The target is phosphoribosyl-ATP pyrophosphatase from Eggerthellaceae.

Target sequence: MKTYLSDDRTPPSSQIGAALDSLAKTIHERRSAGEESYTYRLLTGDLDKLLKKLVEEAHETTLAAKDIQALSGRDHTSEEYNANLDHFRYEAGDVVYHLLVLLERNGIDLEEFAAELNSRMTEEEIARRGGVVLLKPEHVNRGNH

Starting minibinder sequence: RRLTFWERLRRFLRRHLRNYPERRRRRRALRALAQRELRERLAAGGGDPQEIIFESPEELHDAMDANDPDVAAFERE

This is the structural model for those sequences.
Amino acid sequence: MKTYLSDDRTPPSSQIGAALDSLAKTIHERRSAGEESYTYRLLTGDLDKLLKKLVEEAHETTLAAKDIQALSGRDHTSEEYNANLDHFRYEAGDVVYHLLVLLERNGIDLEEFAAELNSRMTEEEIARRGGVVLLKPEHVNRGNH
Amino acid sequence: RRLTFWERLRRFLRRHLRNYPERRRRRRALRALAQRELRERLAAGGGDPQEIIFESPEELHDAMDANDPDVAAFERE
């Protein structure tokens, strides 16, 4: 059961990293959840289904973004504008979810994926952050022999 | 002759674009229903009204796929 903090509590400074880590752990655990689990079926079943879902959710995300663009000149407090933001946020989250399932299915854990993203930083960006975790030597160019 | 994955995907995306307005309304309605059902379960159980109990994402995904004719078409092909 997940809970929401009450209004009289200070929320954590950031949940972004924790959310991705928790989701990746849940997906990994679903390898043993059985056929009633949607995640289990994506991990163990027909690869075409998972591949189609990833493209589907990406397409939903782009369509939702075009809906937001169509309202760009309107008051951002409108019900329609805010409903489009809700839809976009949901579909963007589903892209991340299905991508994480595909990474898990191919044996790339979240730490390795994060290190891949860090490898794209410039030297200036790395210096501003005091350093980042990079790919382990054995993961660099895995297929290059 | 059975369609290749890429032919099935191309057909799916064409239908997916065409059916977007109806699908958007349907998905919004399903999400609203899931949130209403969650609130009603919390109230009936006497739990903390400030605690948010989410349905499993898996149940919502199953409901959305079950109500999506484009998904059914892709799976039949």
């Amino acid at each position: 059961m997940k809970t929401y903090l009450s209004d009289d509590r200070t929320p954590p400074s950031s949940q972004i990293g924790a959310a991705l880590d928790s989701l990746a752990k849940t997906i990994h655990e679903r390898r043993s959840a059985g056929e009633e689990s949607y995640t289990y079926r994506l991990l163990t079943g027909d690869l075409d289904k998972l591949l189609k879902k990833l493209v589907e959710e990406a397409h939903e995300t782009t369509l939702a973004a075009k809906d937001i663009q169509a309202l760009s000149g309107r008051d951002h407090t409108s019900e329609e504008y805010n409903a489009n933001l809700d839809h976009f946020r949901y579909e963007a989250g589903d892209v991340v979810y299905h991508l994480l399932v595909l990474l898990e299915r191919n044996g790339i854990d979240l730490e390795e994926f994060a290190a891949e993203l860090n490898s794209r930083m410039t030297e200036e960006e790395i210096a501003r952050r005091g350093g980042v975790v990079l790919l382990k030597p054995e993961h660099v160019n895995r297929g290059n022999h | 002759r059975r369609l290749t994955f890429w032919e099935r995907l191309r057909r799916f995306l064409r239908r997916h674009l065409r059916n977007y307005p109806e699908r958007r309304r349907r998905r919004r309605a399903l999400r609203a229903l899931a949130q209403r059902e969650l609130r009603e379960r919390l109230a009936a159980g006497g739990g903390d009204p400030q605690e948010i109990i989410f349905e499993s994402p898996e149940e919502l995904h199953d409901a959305m796929d079950a109500n999506d004719p484009d998904v059914a078409a892709f799976e039949r092909e």

All structures and binding effects described here come from computation, and none has been measured.

What happens when F5Y and E75N are made together? In the binder, Phe5 rests against the target's Asp48 and Leu51, and Glu75 forms a salt bridge with its Lys49. The predicted effect is strongly negative, and the variant has no reliable pose. A hydroxyl beside a leucine or the loss of a charge pair could be responsible, but the two cannot be separated here.

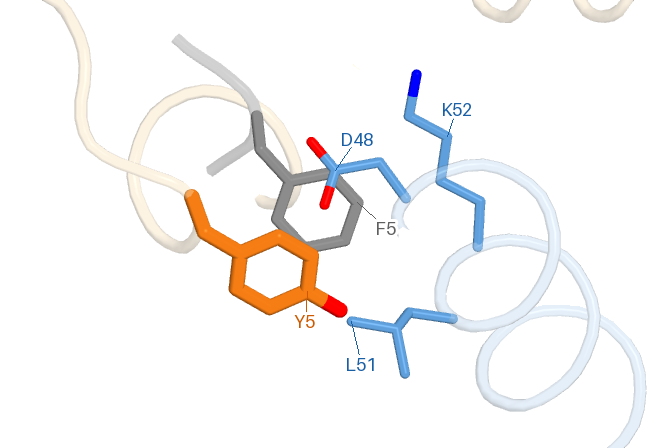
F5Y near the target's Asp48, Leu51 and Lys52, with the old side chain in gray, the new one in orange and target residues in blue. In every panel, a dashed line is a polar contact in that particular model; the description keeps to bonds found in a majority of the models.

How does H61W fare? His61, on the binder's second helix, sits among the target's Tyr38, Asp94, Tyr97 and His98 and hydrogen bonds to Asp94. The variant is far inferior by the score, with its placement left uncertain. Tryptophan is probably too bulky for this aromatic-lined site.

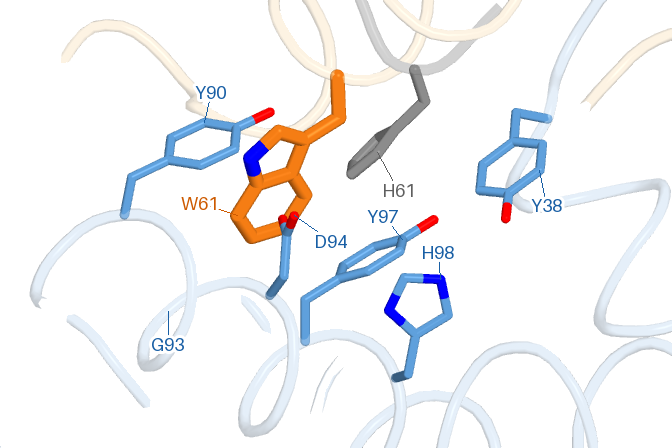
H61W with the target's Tyr38, Asp94, Tyr97 and His98.

What does the smaller ring of F12H do? Phe12, on the binder's first helix, lies against the target's Lys52 and Glu56. The predicted effect is negative. His12 still touches Lys52 but exchanges packing on Glu56 for a hydrogen bond. Covering the carbon stems of these charged residues seems to be worth more than bonding to a tip.

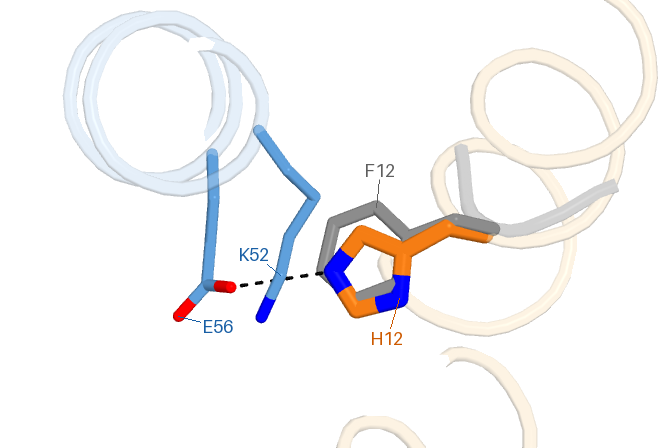
F12H beside the target's Lys52 and Glu56.

What comes of R23Y? The binder's Arg23 makes a salt bridge with the target's Glu60. This variant is far inferior by the score and cannot be positioned with confidence. A rigid, neutral ring is likely a poor replacement for a flexible cation facing such an acidic surface.

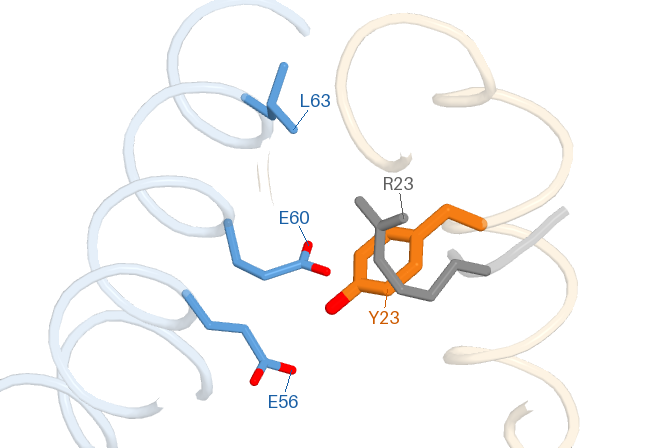
R23Y laid onto the parent's pose, with the target's Glu56, Glu60 and Leu63.

How does the first helix respond to L13Q with R24V? Its Leu13 packs against the target's Val55 and His59, while Arg24 pairs with the target's Asp67 and hydrogen bonds to Asn84. The predicted effect is large and negative, and no dependable pose emerges. Glutamine brings polarity to a greasy contact and valine cannot make arginine's bonds, so either may be at fault.

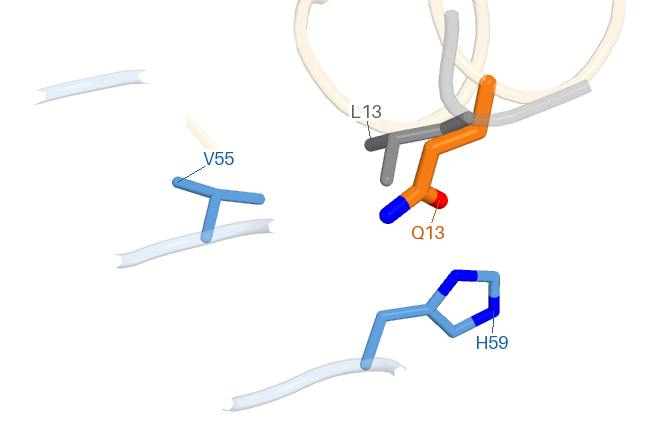
L13Q laid onto the parent's pose, with the target's Val55 and His59.

What about R8K together with D62T? The binder's Arg8 and Asp62 form salt bridges with the target's Asp48 and Arg41, respectively. By the score, the variant is far inferior, and its binding mode is unresolved. Lysine keeps the charge with less reach, and branched threonine is generally less comfortable in a helix, but the cause remains open.

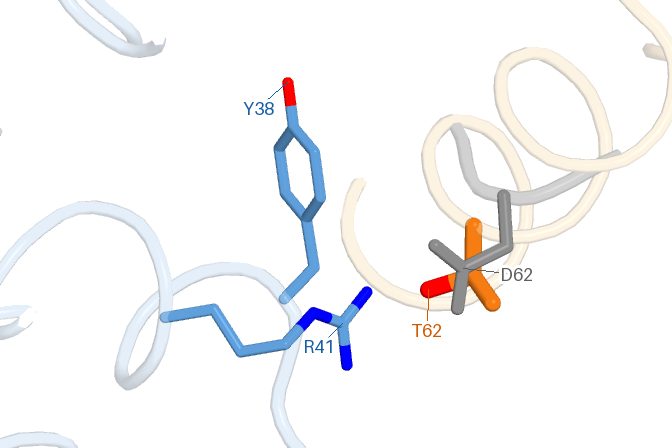
D62T near the target's Tyr38 and Arg41.

What does Y20L change? The binder's Tyr20 lies against the target's Leu63 and Asp67, hydrogen bonding to the latter. The predicted effect is negative. Leu20 keeps only Leu63, and the binder's His16 loses its hydrogen bond to the target's His59, though a little new packing appears elsewhere. Tyrosine probably suits this spot because it serves both a nonpolar and an acidic neighbor.

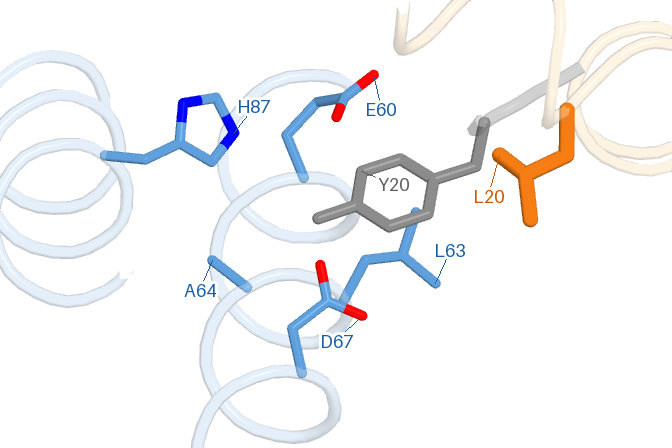
Y20L with the target's Glu60, Leu63, Ala64, Asp67 and His87.

What follows from the smaller side chains of F5S and L9V? The binder's Phe5 covers the target's Asp48 and Leu51, and Leu9, a turn along, covers its Lys52 and Val55. The variant scores as far inferior, with no trustworthy pose. Together the substitutions likely remove too much nonpolar surface from this end of the helix.

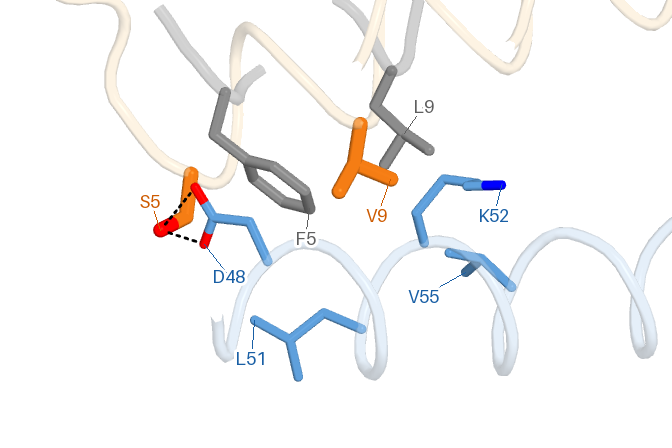
F5S and L9V facing the target's Asp48, Leu51, Lys52 and Val55.

What is the effect of D62M? It removes the charge with which the binder's Asp62 pairs with the target's Arg41. The predicted effect is positive, and this variant becomes the parent sequence. Met62 packs against the target's Tyr38, and the binder's Phe54 now reaches the target's Thr26 and Arg30. The added packing may outweigh the lost salt bridge, which also suggests that losing this bridge does not alone explain the variant containing D62T.

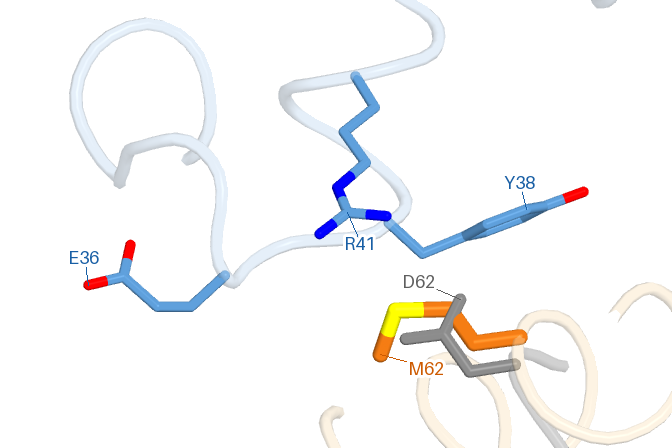
D62M with the target's Glu36, Tyr38 and Arg41.

How do L17R and H61Q do on this parent? The binder's Leu17 rests on the target's His59 and Leu63, while His61 touches the target's Tyr38 and hydrogen bonds to Asp94. The variant is inferior by the score. Arg17 only grazes leucine's partners, whereas Gln61 keeps histidine's and adds a hydrogen bond to the target's Lys53. The binder's Arg27 and Phe54 lose hold of the target's Glu60 and Arg30, respectively, which may account for the decline.

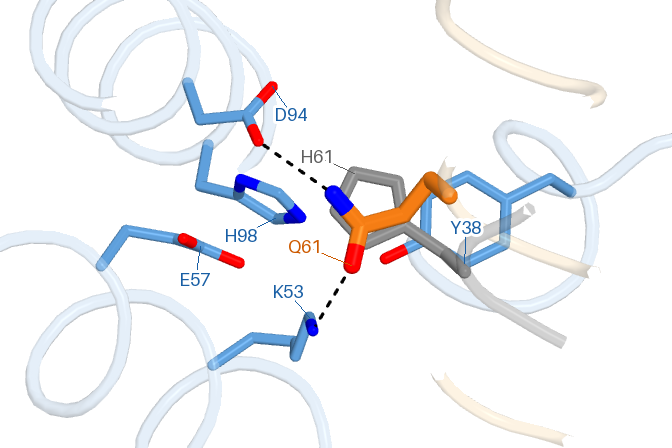
H61Q with the target's Tyr38, Lys53, Glu57, Asp94 and His98.

What do F5L and L42P do together? Both fall in the binder's first helix, where Phe5 meets the target's Asp48 and Leu51 and Leu42 has no lasting target contact. The predicted effect is strongly negative, and the pose is unreliable. Proline may disrupt the helix, or leucine may cover too little in place of the ring.

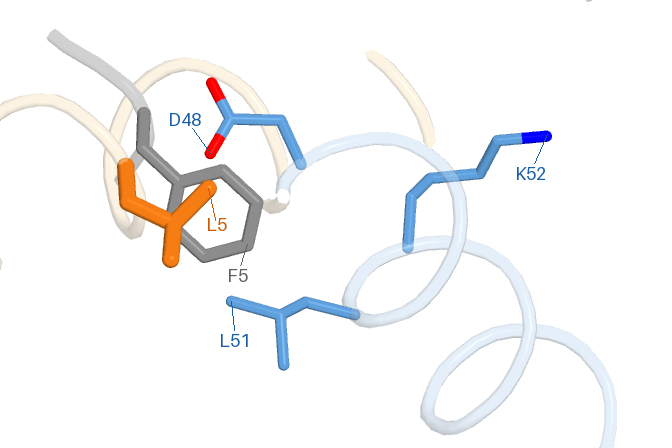
F5L laid onto the parent's pose, with the target's Asp48, Leu51 and Lys52.

What does H61Q do alone? The binder's His61 again starts out against the target's Tyr38 and bonded to Asp94. The variant is far inferior by the score. Gln61 keeps Tyr38 and hydrogen bonds to the target's Lys53, Glu57 and Asp94, but the binder's Phe54 comes away from the target's Thr26 and Arg30. On this parent, extra hydrogen bonds apparently do not make up for that packing. The contacts do not explain why the loss was smaller with L17R present.

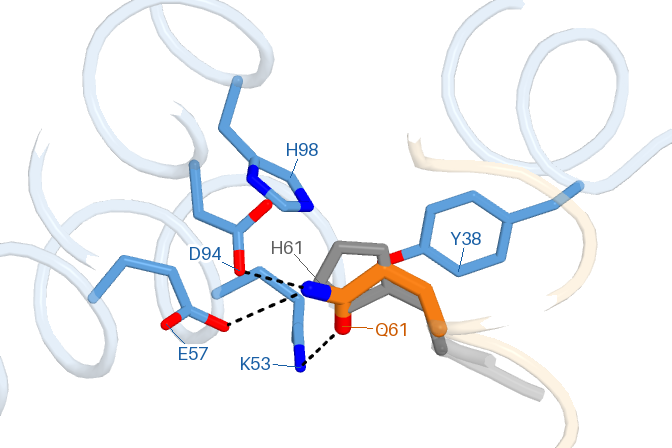
H61Q as a single substitution, with the target's Tyr38, Lys53, Glu57 and Asp94.

How does H61W behave alongside F74E? The binder's His61 contacts the target's Tyr38 and Asp94, and Phe74, on the third helix, leans on the target's Lys52. The predicted effect is negative by a wide margin, without a credible pose. Tryptophan did as badly by itself on the starting sequence, so this says little about Glu74.

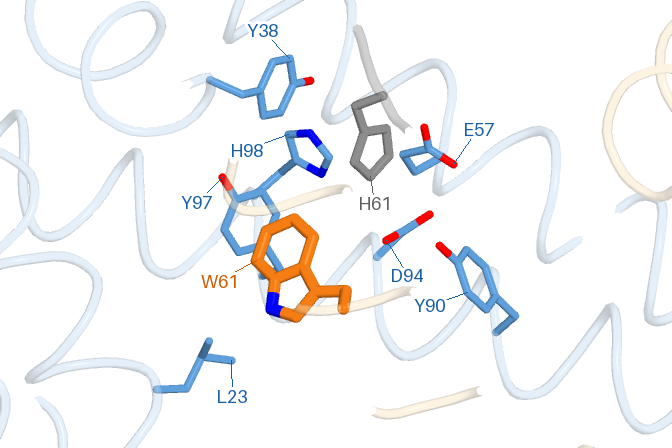
H61W laid onto the parent's pose, with the target's Tyr38, Tyr90, Asp94, Tyr97 and His98.

What happens with P57H and M62D, which returns position 62 to aspartate? In the binder's second helix, Pro57 just brushes the target's Tyr90, and Met62 packs against its Tyr38. This variant is far superior by the score and becomes the parent sequence. Asp62 regains the salt bridge to the target's Arg41 while still touching Tyr38, and His57 hardly touches Tyr90.

Since P57H is now the only difference from the start, it accounts for the predicted gain over that design. Its own contacts do not explain why. Perhaps replacing proline lets the helix and the residues before it settle differently against the target.

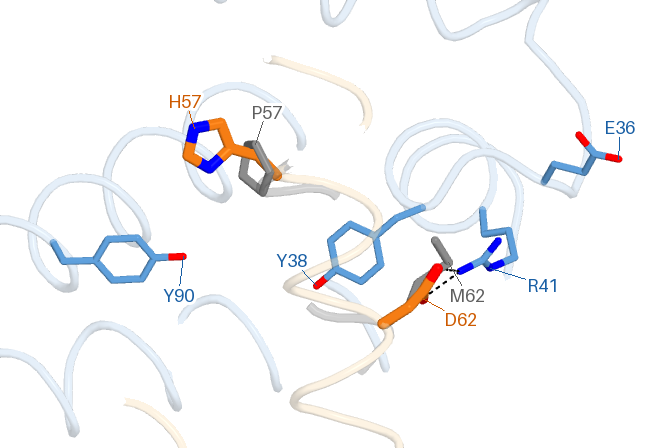
P57H and M62D with the target's Glu36, Tyr38, Arg41 and Tyr90.

What difference do H16V and L33E make? The binder's His16 packs against the target's Glu56, His59 and Glu60 and hydrogen bonds to the last two, while Leu33 has no steady partner on the target. The predicted effect is neutral, so the parent sequence stays. Val16 touches only His59, Glu33 stays clear of the target, and the binder's Arg8 loses its salt bridge. New interactions may compensate, as the binder's Leu13 backbone, Tyr20 and Arg23 bond to the target's His59, Ala64 backbone and Glu56, respectively.

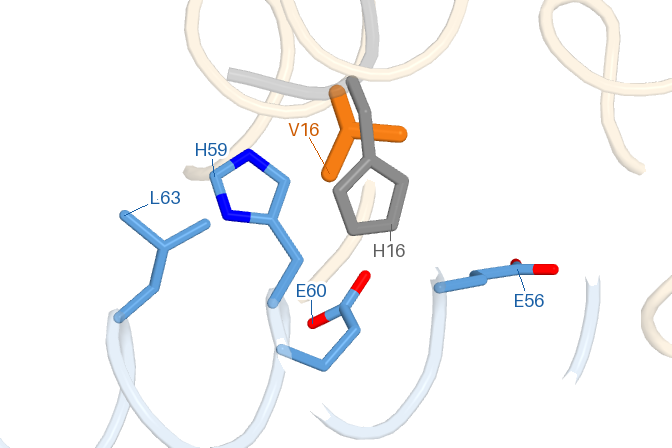
H16V with the target's Glu56, His59, Glu60 and Leu63.

What about T4P with L17R? The binder's Thr4 sits in a loop without a persistent target contact, and in this parent Leu17 only skims the target's His59 and Leu63. The score is about level, and neither substitution is kept. Pro4 and Arg17 are no more engaged than the residues they replace, which probably explains the tolerance.

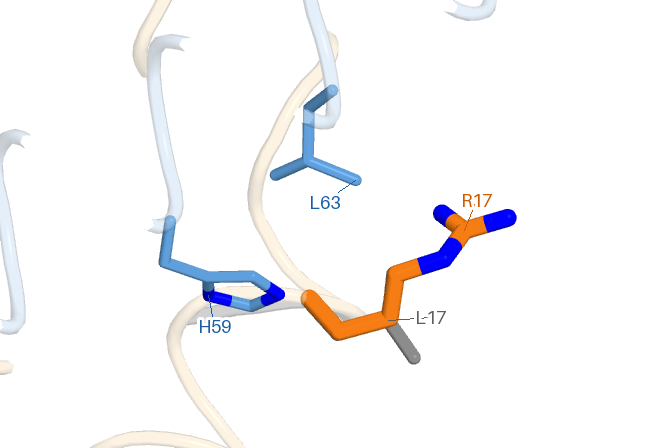
L17R near the target's His59 and Leu63.

How does H61Q fare here, paired with N67Q? The binder's His61 now packs only against the target's Tyr38, and Asn67 makes no stable target contact. The predicted effect is again neutral, leaving the parent sequence in place. Gln61 keeps Tyr38 and hydrogen bonds to the target's Tyr90 and Asp94, while Gln67 remains unengaged. Phe54 in the binder holds its packing this time, which may be why glutamine is tolerated.

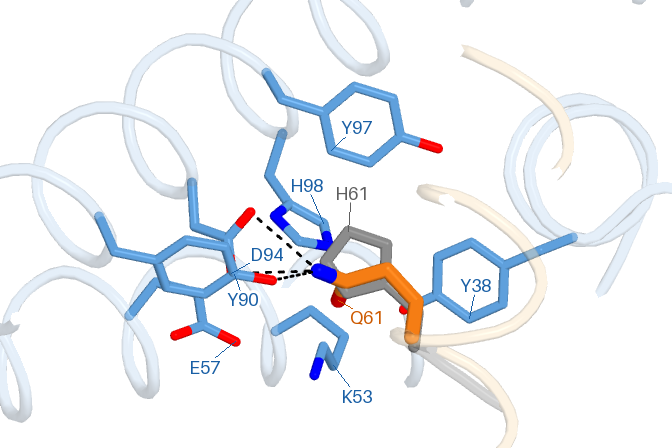
H61Q with the target's Tyr38, Tyr90, Asp94, Tyr97 and His98.

What if H61Q comes with R36A? The binder's Arg36 has no regular contact with the target, and His61 lies against the target's Tyr38. The variant is neither superior nor inferior by the score, and it is not carried forward. Ala36 stays off the interface, Gln61 again bonds to the target's Tyr90 and Asp94, and the binder's Met64 gains packing on Tyr90. The cost of glutamine at position 61 seems to depend on the surrounding sequence.

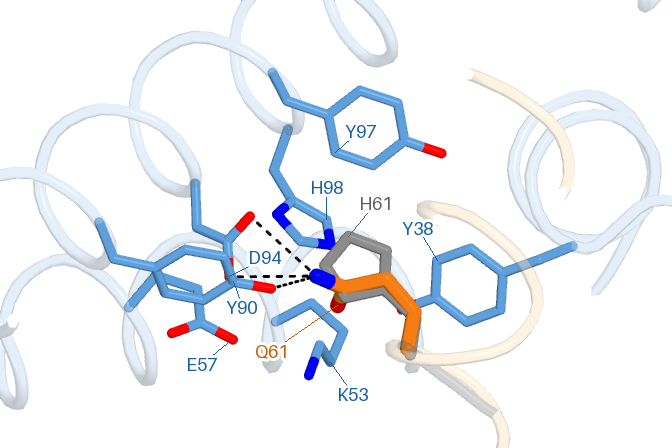
H61Q in the variant with R36A, shown with the target's Tyr38, Tyr90 and Asp94.

The best design overall is the starting sequence with P57H alone, which is far superior to the start by the score and has a confidently predicted interface.

Final sequence: RRLTFWERLRRFLRRHLRNYPERRRRRRALRALAQRELRERLAAGGGDPQEIIFESHEELHDAMDANDPDVAAFERE

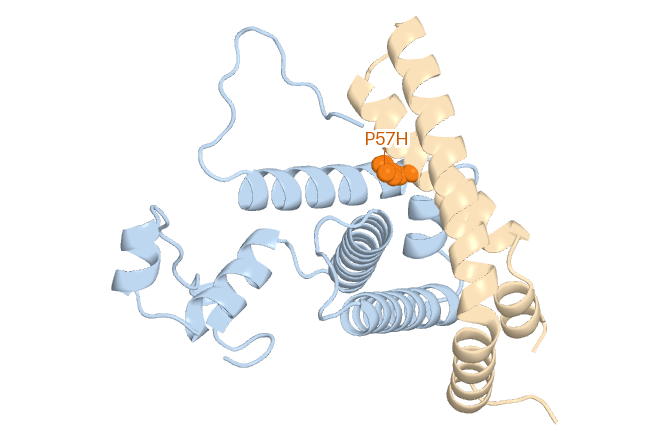
The whole final complex, with the target in pale blue, the binder in pale orange and the side chain that differs from the start as orange spheres.

Against this target, the predictions favor a first helix with large nonpolar side chains, Phe5, Leu9, Phe12 and Leu13, along the target's surface from Asp48 to His59. Of these, only Phe12 was changed alone. Further along, they favor tyrosine at binder position 20, spanning the target's Leu63 and Asp67, and arginine at 23, with Arg24 and Arg27 also pairing with the target's acidic residues.

On the second helix, the predictions favor histidine over proline at 57, with Phe54 packed against the target's Thr26, Arg30 and Tyr97 and Glu58 bonded to its Arg30, Ser37 and Thr39. Histidine is the safest choice at 61, and the best design has aspartate at 62 facing the target's Arg41, although methionine did better while Pro57 was present. Binder positions 4, 16, 17, 33, 36 and 67 appear more forgiving in the pairs tried on the final parent. The predictions discourage tryptophan at 61, tyrosine at 23, shrinking the first helix's nonpolar face, and giving up packing for extra hydrogen bonds.